Point mutations in a nanobody designed against a lasso peptide biosynthesis B2 protein

The site on the lasso peptide biosynthesis B2 protein from Sphingomonadales posed a problem of mixed chemistry. Its helices placed arginines among aromatic and aliphatic side chains, its strands presented both nonpolar surface and polar backbone groups, and its loops carried charges of either sign. A binder had to cover the nonpolar parts without stripping water from polar groups to which it could offer no partner. The binder examined here was a nanobody (VHH) of 126 residues. None of the binders was made or assayed, and all structures and effects on binding were computed predictions.

Target sequence: MLARPFNVIRKLLGGARWAFEATIMLAAARFLIKFVPFRYWRKWLGDVAESSGPFHQNEKLDPDRARFVGIWVRRAAGKVPFDAVCLPQAMAGRWMLKRRGLAGRITIGARANDDDRNALFHAWLMHGDQCLTGQHERDTYKAFVRSEPQS

Starting nanobody sequence: EVQLVESGGGLVQAGDSLRLSCTASGRTDDIFATAWFRQAPGKEREFVSVILWISGFADYADSVRGRFSISADSAKNTVYLQMNSLKPEDTAVYYCAVYTGFRFDGFRLRPTANHWGQGTQVTVSS

Residues were numbered sequentially along each chain, not by an antibody scheme. Each variant was compared with the parent sequence, meaning the best design up to that point.

The mutation F102M changed a CDR3 phenylalanine that lay against Ile33 and Trp41 in the helical part of the target. Carrying F102M, the binder was predicted to bind far worse than the parent sequence, and the mutation was discarded. The variant could not be placed reliably on the target, so its contacts were unknown. Methionine is nonpolar but flexible, and it probably could not replace the broad, rigid face of the ring.

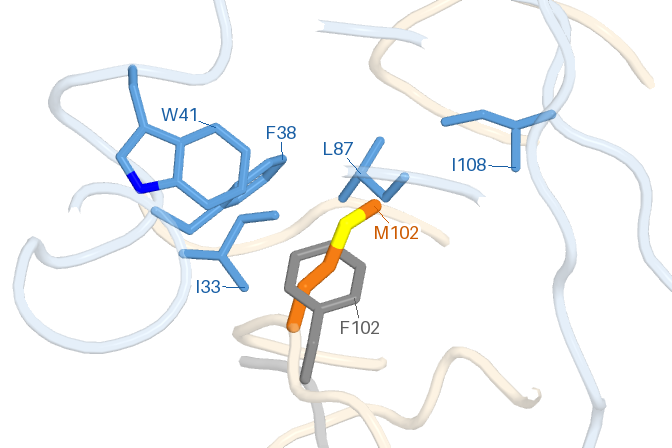
F102M is shown with target Ile33, Phe38 and Trp41, with the old side chain in gray, the new one in orange and target residues in blue. Throughout, dashed lines are the polar contacts of just the one model drawn; only those that persist from model to model count as bonds in the text.

Also in CDR3, L109I altered a leucine that touched target Leu87. With L109I on the binder, predicted binding was about level with that of the parent sequence, which was retained. The isoleucine kept the contact with Leu87 and also reached target Cys86. The position appeared to accept either branching pattern, and the added contact brought no evident benefit.

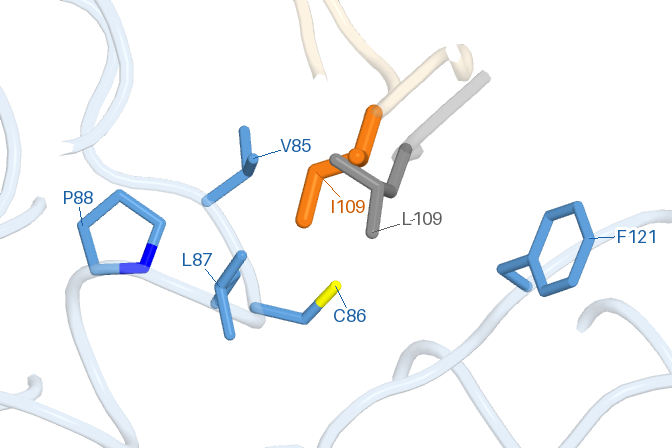
L109I is shown with target Cys86, Leu87 and Phe121.

In CDR1, D30Q replaced an aspartate that rested against target Arg39, formed a salt bridge with its side chain and hydrogen-bonded to its backbone. Introducing D30Q gave far looser predicted binding, and the aspartate was kept. No dependable model of the complex emerged. Glutamine can form hydrogen bonds, but it is neutral and longer than aspartate, so it would forfeit the charge pairing and might also fit the backbone poorly.

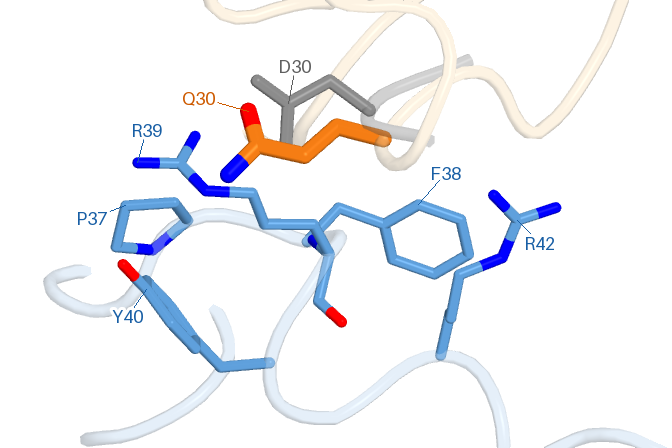
The D30Q variant is laid onto the earlier design's pose, beside target Phe38, Arg39 and Arg42.

The mutation I54S exchanged a CDR2 isoleucine in contact with target Leu45 for serine. Binding was computed for this variant, and the result was a loss relative to the parent sequence, so it was set aside. The serine made no persistent contact with the target, while elsewhere binder Arg110 gained a salt bridge with target Asp116. A small polar side chain presumably left Leu45 uncovered, at a cost that the new ion pair did not repay.

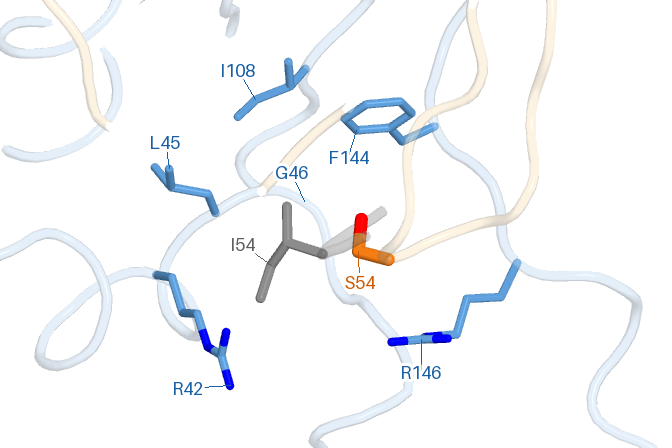
I54S is shown with target Arg42, Leu45 and Ile108.

With F102L, leucine took the place of the binder ring that met target Ile33 and Trp41. Carrying this mutation, the binder was expected to bind far worse than the parent sequence, and Phe102 remained. The bound arrangement of the variant was uncertain. Since neither leucine nor methionine served, nonpolar character alone seemed insufficient, and the size or flatness of the aromatic ring was the likely requirement beside Trp41.

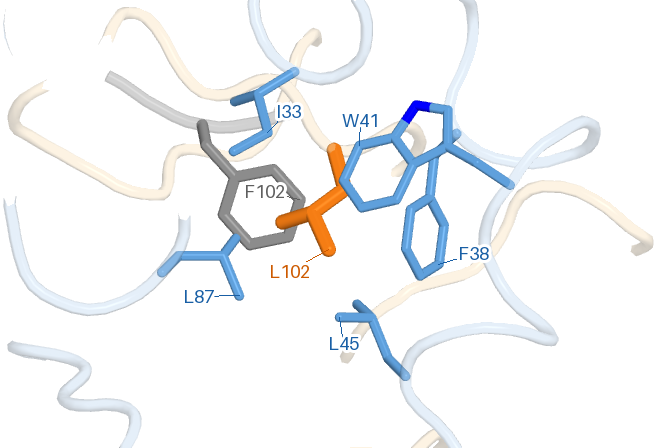
The F102L variant is laid onto the earlier design's pose, among target Ile33, Phe38 and Trp41.

In CDR2, F57Y added a hydroxyl group to a phenylalanine that lay on target Gly109 and Phe144. With F57Y on the binder, predicted binding fell, and the parent sequence stood. The tyrosine kept those neighbors, also touched target Ile108, Lys142 and Ala143, and hydrogen-bonded to the backbone of Lys142. These richer contacts did not explain the loss, although crowding or the cost of burying a hydroxyl may have contributed.

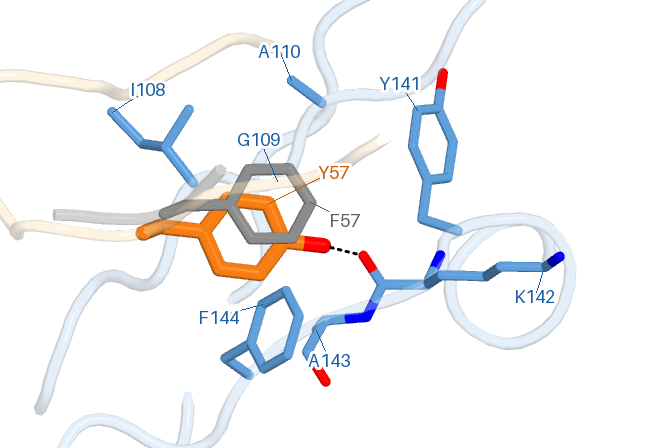
F57Y is shown with target Ile108, Gly109, Lys142 and Phe144.

The mutation R27I removed a positive charge in CDR1 that sat near the likewise positive Arg39 of the target. When R27I was introduced, modelled binding became looser, and the mutation was not kept. The variant had no well-defined placement on the target, and the cause remained unclear. Relief of charge repulsion should in principle have helped, so the arginine may have had another role, such as supporting the shape of its loop.

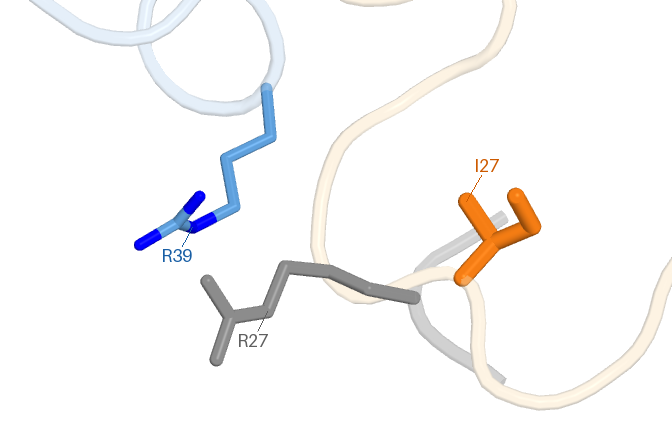
The R27I variant is laid onto the earlier design's pose, near target Arg39.

In D30S, serine replaced the binder aspartate that engaged both the side chain and the backbone of target Arg39. Binding was modelled for this variant, and the result was a large loss relative to the parent sequence, which stayed unchanged. No trustworthy contacts could be assigned. A short neutral residue had thus fared poorly, as had the longer glutamine, which pointed to the carboxylate as the feature that mattered.

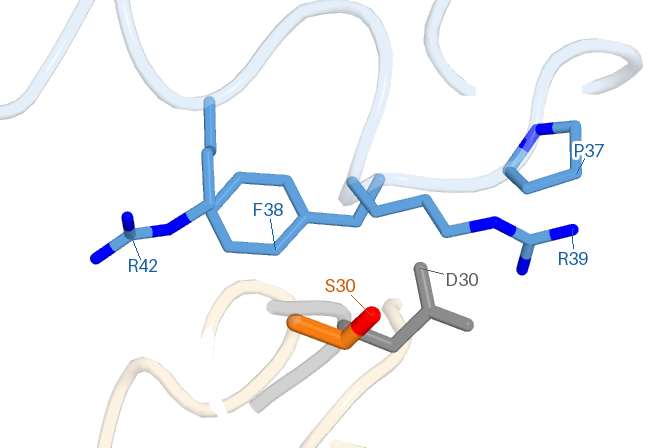
D30S is shown with target Pro37, Phe38 and Arg39.

The mutation F57S put serine in place of the CDR2 ring that contacted target Gly109 and Phe144. Carrying F57S, the binder was predicted to bind better, and this variant became the parent sequence. Ser57 still touched Gly109 and hydrogen-bonded to the backbone of target Lys142. Binder Val50 and Leu52 gained contacts with target Ala119 and Ala110, respectively, and binder Asp59 gained a hydrogen bond to the backbone of target Ala112, while binder Phe104 lost touch with target Arg30. Tyrosine had also bonded to Lys142, so that bond alone was an unlikely explanation. More plausibly, the small side chain let CDR2 settle against the target strand in a way that neither ring allowed.

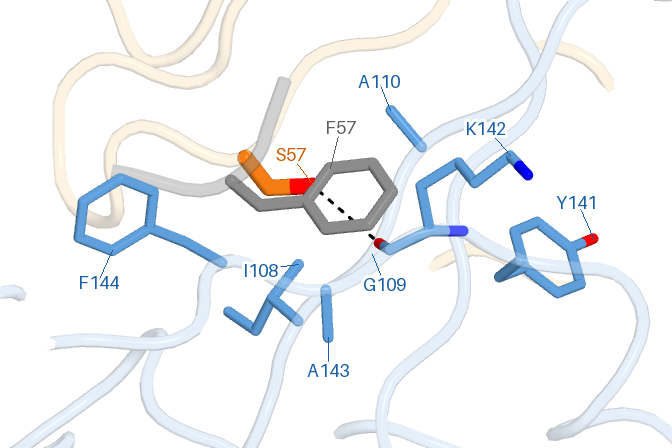
F57S is shown with target Gly109, Ala110, Lys142 and Phe144.

In CDR3, P111L changed a proline that rested on target Phe121. With P111L on the binder, predicted binding rose, and F57S+P111L was carried forward as the parent sequence. The leucine also lay against Phe121, but the nanobody shifted on the target. Binder Asp59, Phe102 and Phe104 picked up contacts with target Ala110, Phe121 and Arg30, respectively, whereas binder Ala33 and Val50 left Phe121 and binder Phe47 left target Ala119. Leucine reaches farther than proline and constrains the backbone less, and either property could have improved the seating of CDR3.

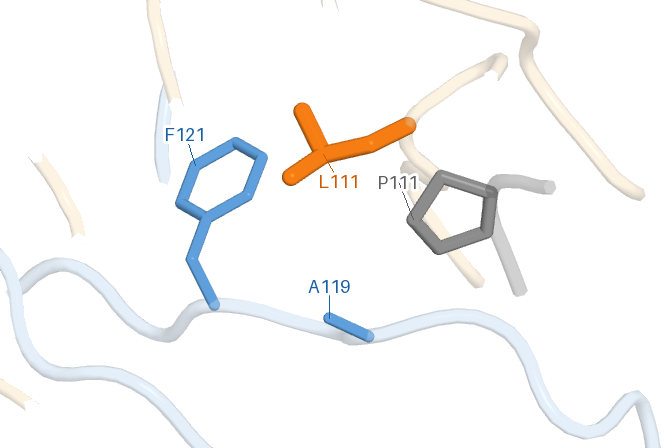
P111L is shown with target Ala119 and Phe121.

The mutation D59W replaced a CDR2 aspartate that touched target Ala110 and Arg111, hydrogen-bonded to the backbone of Ala112 and lay near the similarly charged Glu148. Introducing D59W gave far looser computed binding, and the parent sequence was retained. The nanobody moved, with the tryptophan lying on target Lys142 and Phe144, and binder Val50 and Leu52 also meeting Phe144. In CDR1, Asp29 gained a salt bridge with target Arg39 but lost its backbone hydrogen bond to target Arg42, and binder Arg27 parted from Arg39. The bulky indole probably could not fit where the aspartate had bonded to Ala112, and so disturbed even distant contacts.

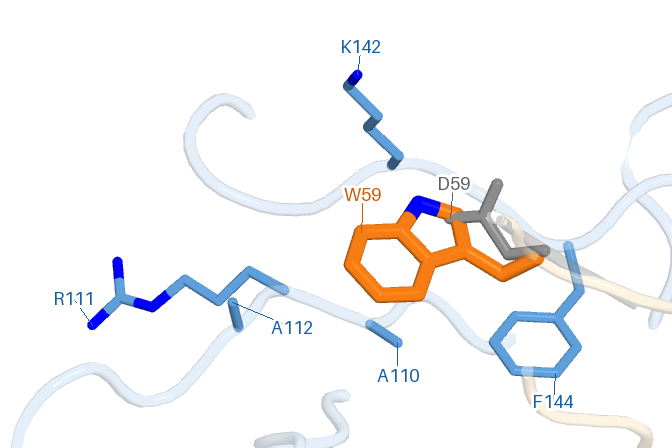
D59W is shown with the old binder laid onto the new pose, near target Ala112, Lys142 and Phe144.

In A113V, valine replaced a CDR3 alanine that had no lasting contact with the target. Binding was computed for this variant, and the result was a gain, making F57S+P111L+A113V the parent sequence. The valine had no lasting contact either, although binder Ile54 regained its contact with target Leu45. The effect was presumably indirect, perhaps through firmer packing within the nanobody, but the contacts did not establish a mechanism.

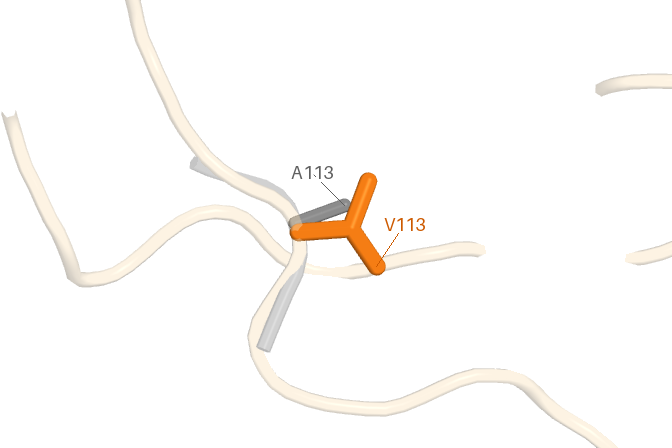
A113V is shown alone, with no target residue close enough to be drawn.

The mutation F107G removed a CDR3 ring that only grazed target Val85. Carrying F107G, the binder was predicted to bind much like the parent sequence, and the mutation was not adopted. The glycine made marginal contact with target Asp83 and Val85. Among other changes, binder Glu44 gained a salt bridge with target Arg117, and binder Ser57 traded its hydrogen bonds with target Ala110 and Tyr141 for one to the backbone of Ile108. The ring apparently contributed little at this peripheral position.

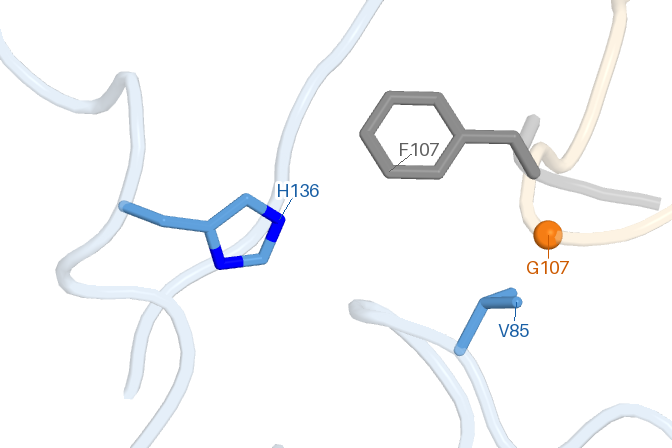
F107G is shown with target Val85 and His136.

Nearby in CDR3, F104L changed a phenylalanine that sat among target Arg30, Ile33, Asp83, Val85 and Pro88. With F104L on the binder, predicted binding dropped below that of the parent sequence, and the phenylalanine was kept. The leucine touched only Arg30. Elsewhere, binder Ser55 lost contact with target Ile108, and binder Asp59 and Arg65 with target Phe144. The ring seemed to span the gap between the helix bearing Ile33 and the loop bearing Val85, which the smaller leucine could not do.

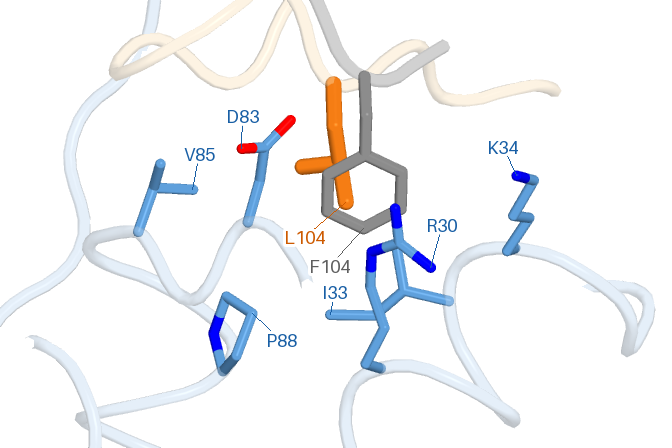
F104L is shown with target Arg30, Ile33, Asp83, Val85 and Pro88.

D59W was also made in the parent sequence containing A113V, where binder Asp59 touched target Ala110, Arg111, Ala112 and Phe144, bonded to the backbone of Ala112 and remained near Glu148. When D59W was introduced here, predicted binding became far looser, and the variant was discarded. The tryptophan contacted target Ala110, Arg111, Lys142 and Phe144 and hydrogen-bonded to the backbones of Ala110 and Lys142. The nanobody again shifted: its Leu52 left target Gly109 and Ala110 for Phe144, and its Asp29 lost the backbone hydrogen bond to target Arg42. In both backgrounds, the indole appeared to win its contacts by displacing a more favorable arrangement.

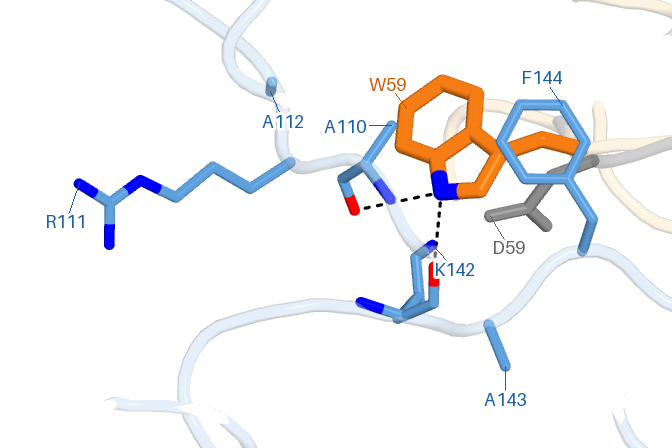
D59W is shown with the old binder laid onto the new pose, near target Ala110, Arg111, Lys142 and Phe144.

The best design overall was F57S+P111L+A113V. It was predicted to bind far better than the starting nanobody, and its interface was modelled with confidence.

Final nanobody sequence: EVQLVESGGGLVQAGDSLRLSCTASGRTDDIFATAWFRQAPGKEREFVSVILWISGSADYADSVRGRFSISADSAKNTVYLQMNSLKPEDTAVYYCAVYTGFRFDGFRLRLTVNHWGQGTQVTVSS

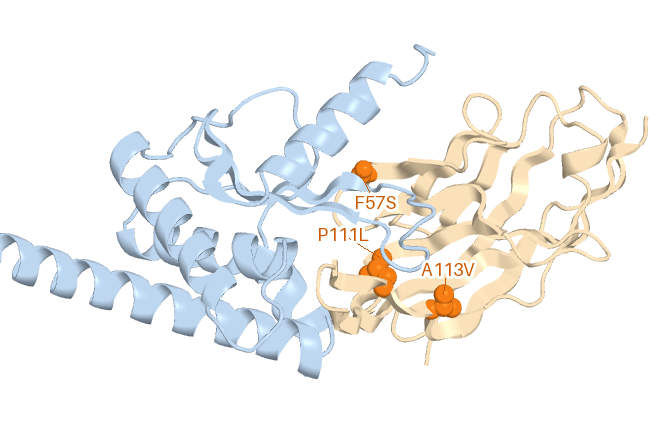
The whole final complex is shown with the target in pale blue, the binder in pale orange and the side chains changed by F57S+P111L+A113V as orange spheres.

Taken together, the predictions favored a binder that met the target's helices with an aspartate at position 30, paired with target Arg39, and with aromatic rings at positions 102 and 104, the former against target Ile33 and Trp41 and the latter reaching from Ile33 to Val85. In CDR2 they favored a nonpolar side chain at 54 for target Leu45, a small serine at 57 against the strand at target Gly109, and aspartate over tryptophan at 59, by the backbone of target Ala112. They also preferred leucine at 111 on target Phe121 and, for less evident reasons, valine at 113 and arginine at 27. Position 109 tolerated isoleucine and position 107 glycine, while binder Phe32 and Leu52 contacted the target's strands but were never varied. The changes to avoid, by these predictions, were neutralizing position 30, exchanging the rings at 102 or 104 for aliphatic chains, making 54 small and polar, and placing bulky aromatics at 57 or 59, even where these brought new contacts.